The target is an ArnR1-like winged helix-turn-helix domain-containing protein from Caldivirga.

Target sequence: MGVAGPEERILLALFMQSAVSEGKAISVSALAKIINSEVSLVSNVLKSLVDQGYVALKDNNVFLTNKGLMRVLSRFS

Starting nanobody, numbered sequentially: EVQLLESGGGEVQPGGSLRLSCAASGFAVSNYHTSWYRQAPGKQREWVSVILTAGDTGYAESVKGRFTISRDNAKNTLYLQMSSLRAEDTAVYYCARLYFRGEFDPPASWGQGTLVTVKP

This is the structural model for those sequences.
Amino acid sequence: MGVAGPEERILLALFMQSAVSEGKAISVSALAKIINSEVSLVSNVLKSLVDQGYVALKDNNVFLTNKGLMRVLSRFS
Amino acid sequence: EVQLLESGGGEVQPGGSLRLSCAASGFAVSNYHTSWYRQAPGKQREWVSVILTAGDTGYAESVKGRFTISRDNAKNTLYLQMSSLRAEDTAVYYCARLYFRGEFDPPASWGQGTLVTVKP
């Protein structure tokens, strides 16, 4: 059990912030601040998460898809 | 001390309905993301449904449209209304309070579970 990777950190932060719909989406810069990471790194990881279908990104705002929500919730033990 | 106590499980025919309850103590259900999980014999525990602090809900694809999560903040109780039940819904159902402190594998508080059996 170690420190979560960047994908997991992003997904968990979105979950904890209730960013689960377009109306609840948070900006990429707010997300970067929440996880204490550079905006450029977060943006690159977000591109991968969008391609995998775990998040949706619109106008620099990001939220979890249902697939992303399932991935986060499957990690709770 | 945080406690979660599930009830409402039992045997039901395919197509039937059940309502599960989860009485919580030691925390307010409105202050945490809370969830139902289930574990079928020989399988890993799987996520079923979540209700967030603001009331947003989410569902696993296998139950979407058939199950409804809700809560009663005054009674400090979480519910799962299950309908159109199928044999594959047979499992022990657990409610959980979700919590995170900086490790990704975060602890949850779990109840002891309630058995739902859907008979052929």
């Amino acid at each position: 059990m170690g420190v979560a990777g960047p994908e997991e950190r992003i997904l968990l932060a979105l979950f904890m912030q209730s960013a689960v719909s377009e109306g609840k989406a948070i900006s990429v810069s707010a997300l970067a601040k929440i996880i204490n990471s550079e905006v450029s790194l977060v943006s690159n990881v977000l591109k991968s998460l969008v391609d995998q279908g775990y998040v949706a990104l619109k106008d620099n705002n990001v939220f979890l898809t249902n697939k992303g929500l399932m991935r986060v919730l499957s990690r709770f033990s | 001390e945080v406690q979660l106590l599930e009830s409402g499980g039992g045997e039901v025919q395919p197509g039937g309905s059940l309502r599960l309850s989860c009485a919580a103590s030691g925390f307010a259900v409105s202050n945490y993301h809370t969830s139902w999980y289930r574990q079928a014999p020989g399988k890993q525990r799987e996520w079923v449904s979540v209700i967030l602090t603001a009331g947003d809900t989410g569902y696993a694809e296998s139950v979407k449209g058939r199950f409804t999560i809700s809560r009663d903040n005054a009674k400090n109780t979480l519910y799962l209304q299950m309908s159109s039940l199928r044999a594959e819904d047979t499992a022990v159902y657990y409610c959980a309070r979700l919590y995170f402190r900086g490790e990704f594998d975060p602890p949850a508080s779990w109840g002891q579970g309630t058995l739902v059996t859907v008979k052929p």

Every structure and binding outcome here is computed, not measured.

## Design 1

What happens when the starting binder takes T53L+L98F+F104V?

Result: The combination is predicted to be tolerated, and the start stays the best design so far. In CDR3, F98 adds target L73 to its contacts, while the smaller V104 trades target A4 and R75 for R9. Binder F100 loses target L12, and CDR2 position 53 remains peripheral. Gains and losses may cancel.

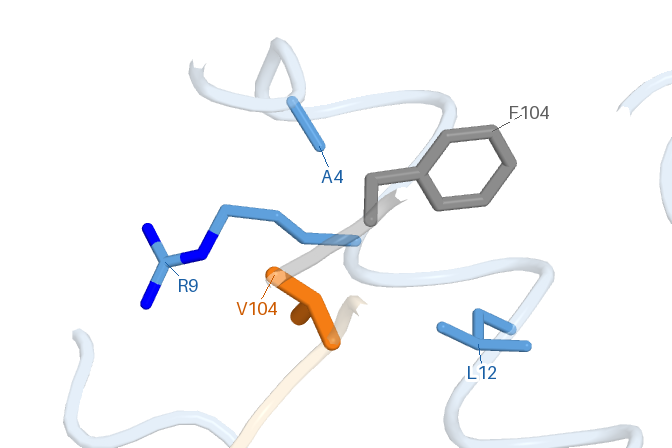
F104V near target A4, R9 and L12 (blue), with the old side chain (gray) overlaid on the pose of the new one (orange). In every panel, a dashed line is a polar contact in that particular model; the text counts only contacts that most of the models share.

## Design 2

How does L52I+Y59N+D105I, spanning CDR2 and CDR3, compare?

Result: It is predicted to be damaging and is dropped. Binder L52 rests against target F15, S18 and V20, whereas I52 keeps only S18. Binder positions 59 and 105 hardly met the target, so isoleucine's different branching is a plausible cause, though it is not isolated.

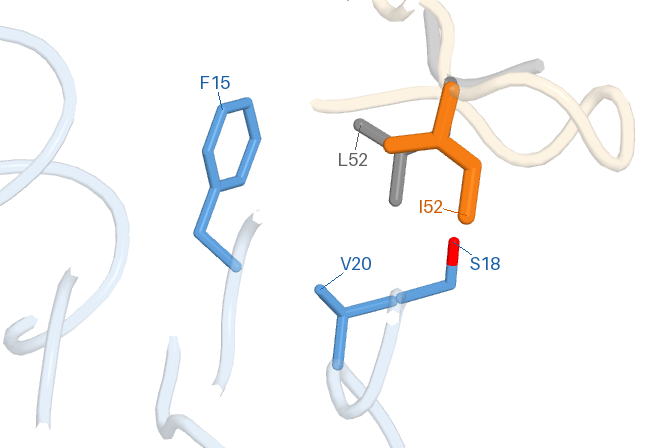
L52I beside target F15, S18 and V20.

## Design 3

What does removing a CDR2 charge with D56N do?

Result: The prediction is that it is damaging, so D56 stays. Neutral asparagine still touches target V20 but cannot keep the salt bridge to target K24. Binder H33 and V50 also lose target M16 and F15, respectively. The charge pair probably matters in this setting.

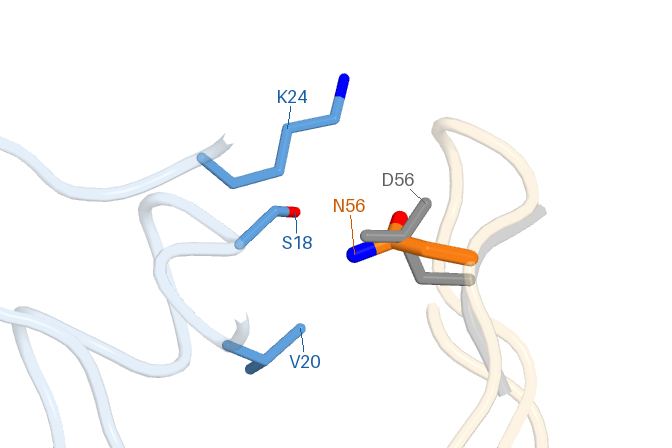
D56N with target S18, V20 and K24.

## Design 4

What if P107R replaces a CDR3 proline?

Result: This mutation is predicted to be advantageous and gives the best design so far. Arginine only grazes target F76 and S77, much as proline grazed F76. Its neighbours change more: binder F100 gains target F76, and binder F104 exchanges target A4 for R9 and A13, although binder H33 loses target M16. Removing proline's backbone constraint may let the loop settle better.

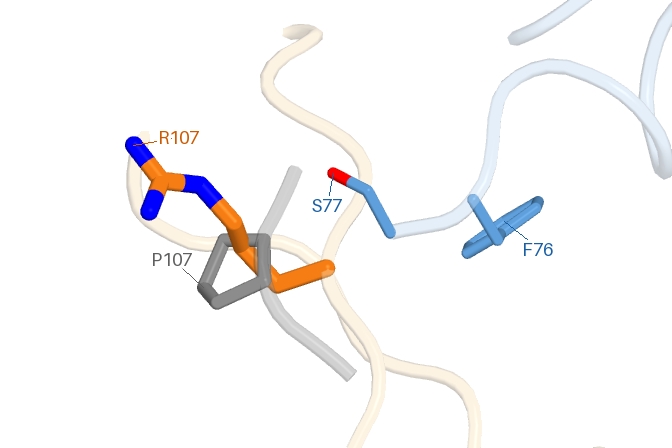
P107R near target F76 and S77.

## Design 5

With R107 in place, how does H33F+L52I+E103P fare?

Result: Predicted to be damaging, the set is discarded. In CDR1, F33 lies against target F15 and S18 but lacks histidine's hydrogen bond to the F15 backbone. Binder I52 leaves target F15, S18 and V20 for K24, while CDR3 position 103 stays marginal. Suspicion again falls on L52I, without proof.

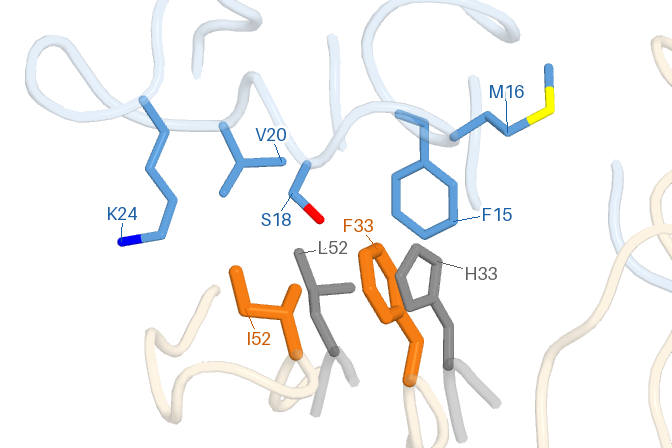
L52I and H33F among target F15, M16, S18, V20 and K24.

## Design 6

What comes of an aromatic ring in CDR2, through L52F?

Result: The ring is predicted to be tolerated, without gain, so L52 remains. Phenylalanine covers target F15, S18 and V20 as leucine does, suggesting that either suits this largely nonpolar patch. Binder D56 loses target V20.

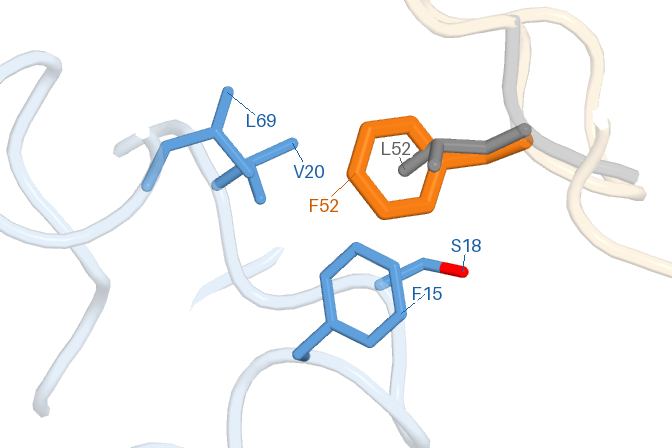
L52F with target F15, S18, V20 and L69.

## Design 7

Does A28T in CDR1 make a difference?

Result: It is predicted to be neutral and is not kept. Neither alanine nor threonine makes lasting contact with the target, which probably explains the indifference.

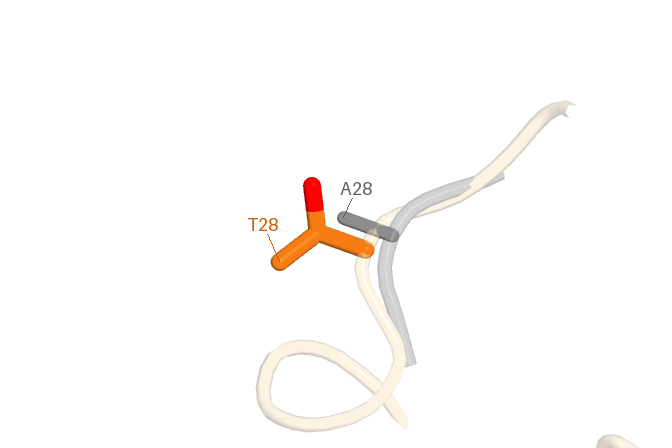
A28T, with no target residue close enough to draw.

## Design 8

What follows from V50T+Y59S+A108V?

Result: Together they are predicted to be severely damaging, and none is retained. In CDR2, polar T50 scarcely reaches target L73, where valine packed, and S59 loses a faint contact with target N66. In CDR3, V108 leans on target F76 but gives up alanine's backbone hydrogen bond to target S77. Binder L52, F104 and P106 also lose hydrophobic contacts, so the blame may be shared.

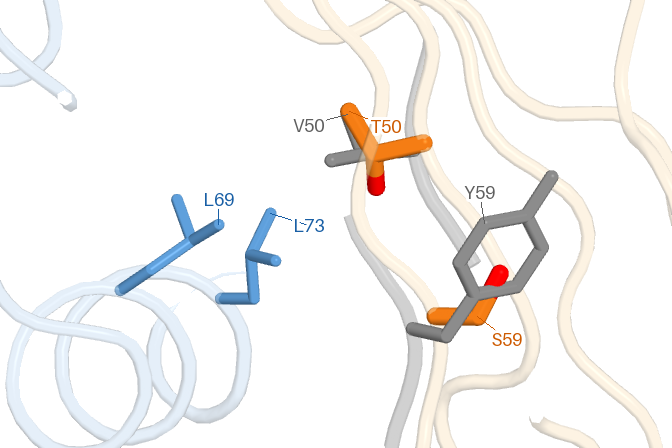
V50T and Y59S near target L69 and L73.

## Design 9

How does the binder respond when R107S shortens a CDR3 side chain?

Result: Serine is predicted to be tolerated, though R107 stays. Both merely brush target F76. This suggests that the earlier gain came from losing proline more than from adding arginine.

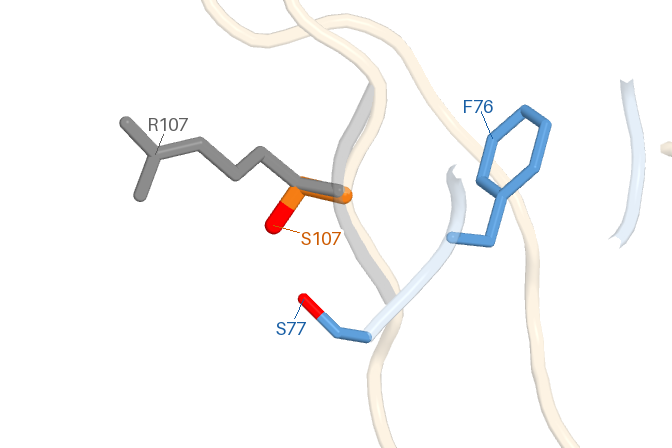
R107S beside target F76 and S77.

## Design 10

What about a polar amide in CDR2, with L52N?

Result: The swap is predicted to be damaging, so leucine is kept. Asparagine loses target F15 and only skims S18 and V20, and binder F104 loses target M16. Since phenylalanine preserved the packing and isoleucine did not, this position seems to need both hydrophobicity and a suitable shape.

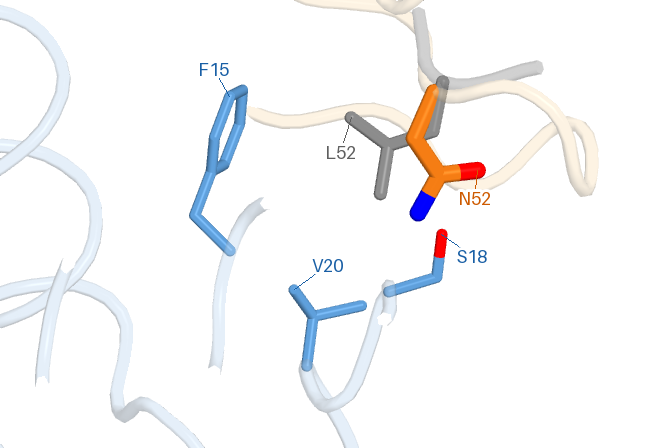
L52N with target F15, S18 and V20.

## Design 11

Where does N31T in CDR1 leave the binder?

Result: With a neutral predicted effect, it is not adopted. Both small polar side chains lack a stable target contact, so there is apparently little to change.

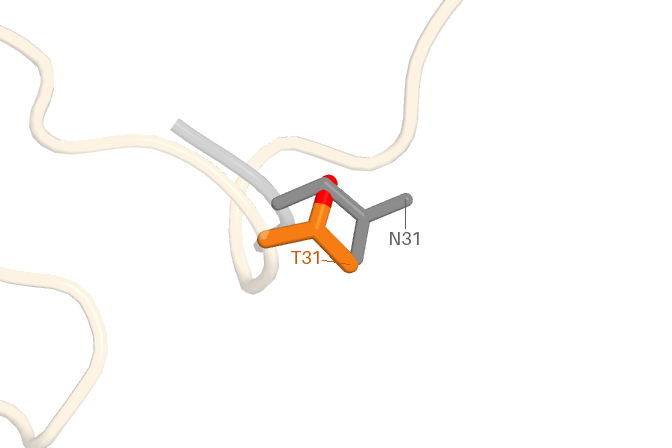
N31T, with no target residue within drawing range.

## Design 12

How do three familiar mutations, H33F+L52F+D56N, behave together?

Result: The trio is predicted to be advantageous and becomes the best design so far. Binder F33 forgoes the backbone hydrogen bond but packs against target M16 as well as F15. Binder F52 holds target F15, S18 and V20. Binder N56 rests on target K24 without a salt bridge, and binder L98 loses target F15.

Alone, D56N was predicted to be damaging and L52F neutral, while H33F was never tried singly. Two rings around target F15 may outweigh the lost polar bonds, but the credit belongs to the combination.

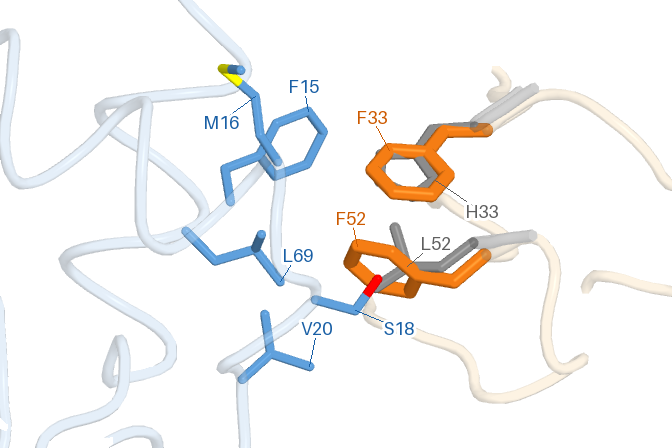
L52F and H33F with target F15, M16, S18, V20 and L69.

## Design 13

On this new background, what does V50Y+F100S+P106L do?

Result: It is predicted to be highly damaging and is rejected. In CDR3, F100 spans target L12, F15, M16 and F76, while little serine keeps only M16. Binder L106 trades target R75 for F15, and bulky Y50 in CDR2 shifts from target L73 to L69. New framework contacts with target F76 evidently cannot compensate. Losing the ring is a likely contributor, though not tested alone.

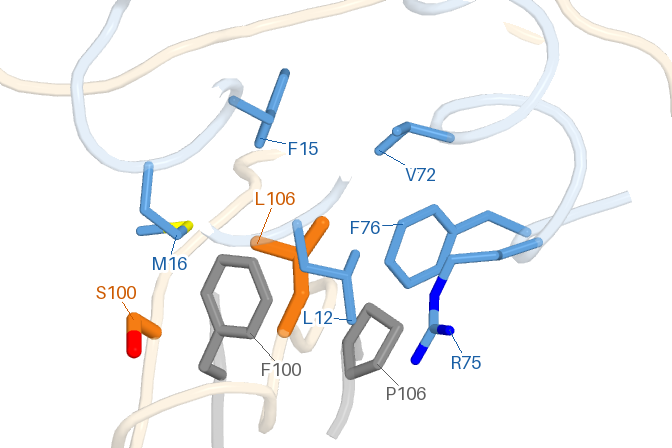
P106L and F100S among target L12, F15, M16, R75 and F76.

## Design 14

What is the effect of trimming a CDR3 acid with D105A?

Result: Alanine is predicted to be tolerated but is not carried forward. Aspartate only glances off target M1, so its removal presumably costs little.

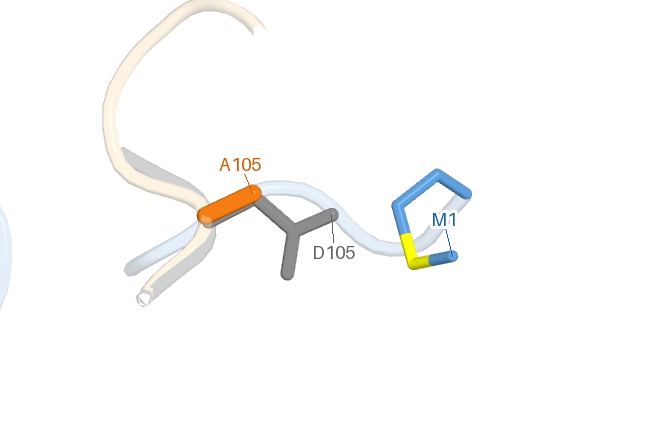
D105A near target M1.

## Design 15

Suppose R107L makes this CDR3 position hydrophobic: what then?

Result: The mutation is predicted to be tolerated, and R107 remains. Leucine, like arginine, hardly reaches target F76, again suggesting that charge here is unimportant.

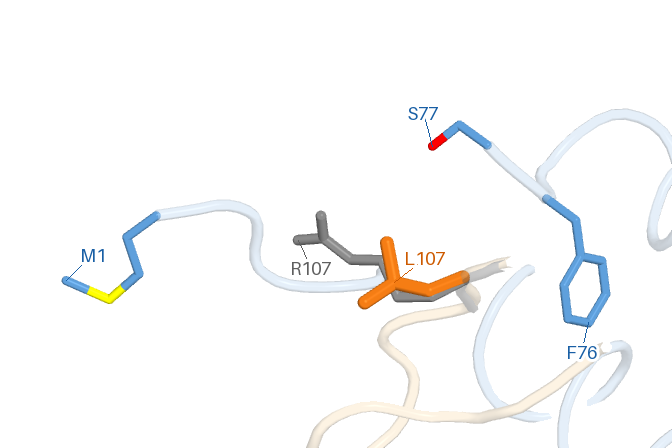
R107L with target M1, F76 and S77.

## Design 16

How does F33P+Y99W+R107K turn out?

Result: These mutations are predicted to be damaging and are left out. In CDR1, P33 keeps target F15 but loses M16, while CDR3 positions 99 and 107 stay at the fringe of target F76. Proline's shorter reach or rigid backbone may be responsible, although the mutations cannot be separated.

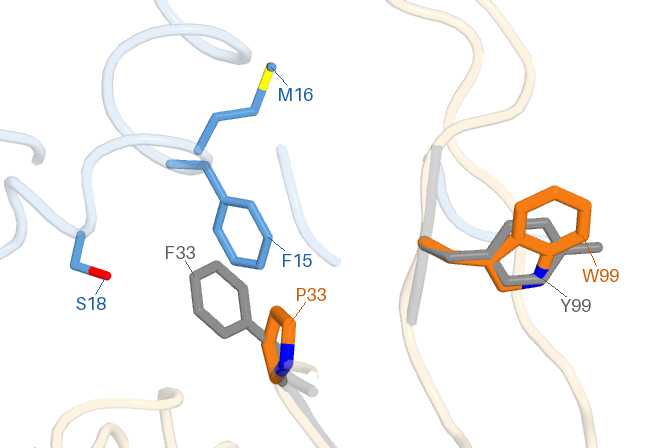
F33P and Y99W with target F15, M16 and S18.

## What the target wants

The best design overall is design 12, carrying H33F+L52F+D56N+P107R, and it is predicted to bind far better than the start.

Final sequence: EVQLLESGGGEVQPGGSLRLSCAASGFAVSNYFTSWYRQAPGKQREWVSVIFTAGNTGYAESVKGRFTISRDNAKNTLYLQMSSLRAEDTAVYYCARLYFRGEFDPRASWGQGTLVTVKP

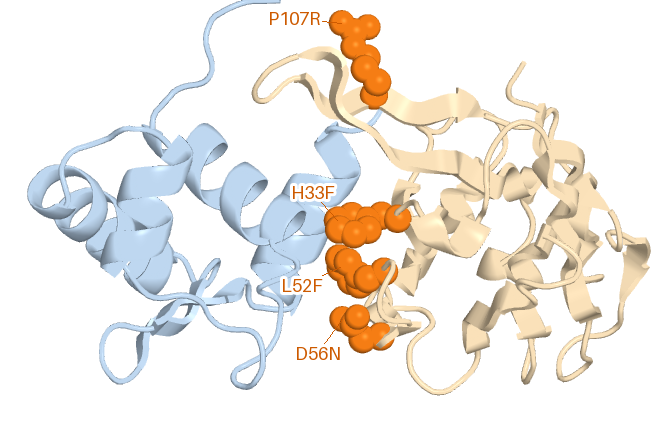
The final complex, with the target pale blue, the binder pale orange and the mutated side chains as orange spheres.

The predictions favor broad hydrophobic coverage. Binder F33 and F52 flank target F15, and binder F100 bridges target L12, F15, M16 and F76. Binder L98, F104 and P106 extend this nonpolar surface, while binder W47 and a compact V50 cover target L73.

Polar contacts complete the modelled interface. Binder Y37 and W110 hydrogen-bond to the target backbone at L73 and S77, binder Y59 and E61 bond to target N66, and binder E103 forms a salt bridge with target R9. Binder positions 28, 31 and 105 appear permissive, as does 107 once proline is gone.

The predictions disfavor asparagine at binder position 52, and D56N without the accompanying rings. Less certainly, since they appeared only in combinations, they also disfavor isoleucine at 52, proline at 33, a polar or bulky residue at 50, and a small one at 100.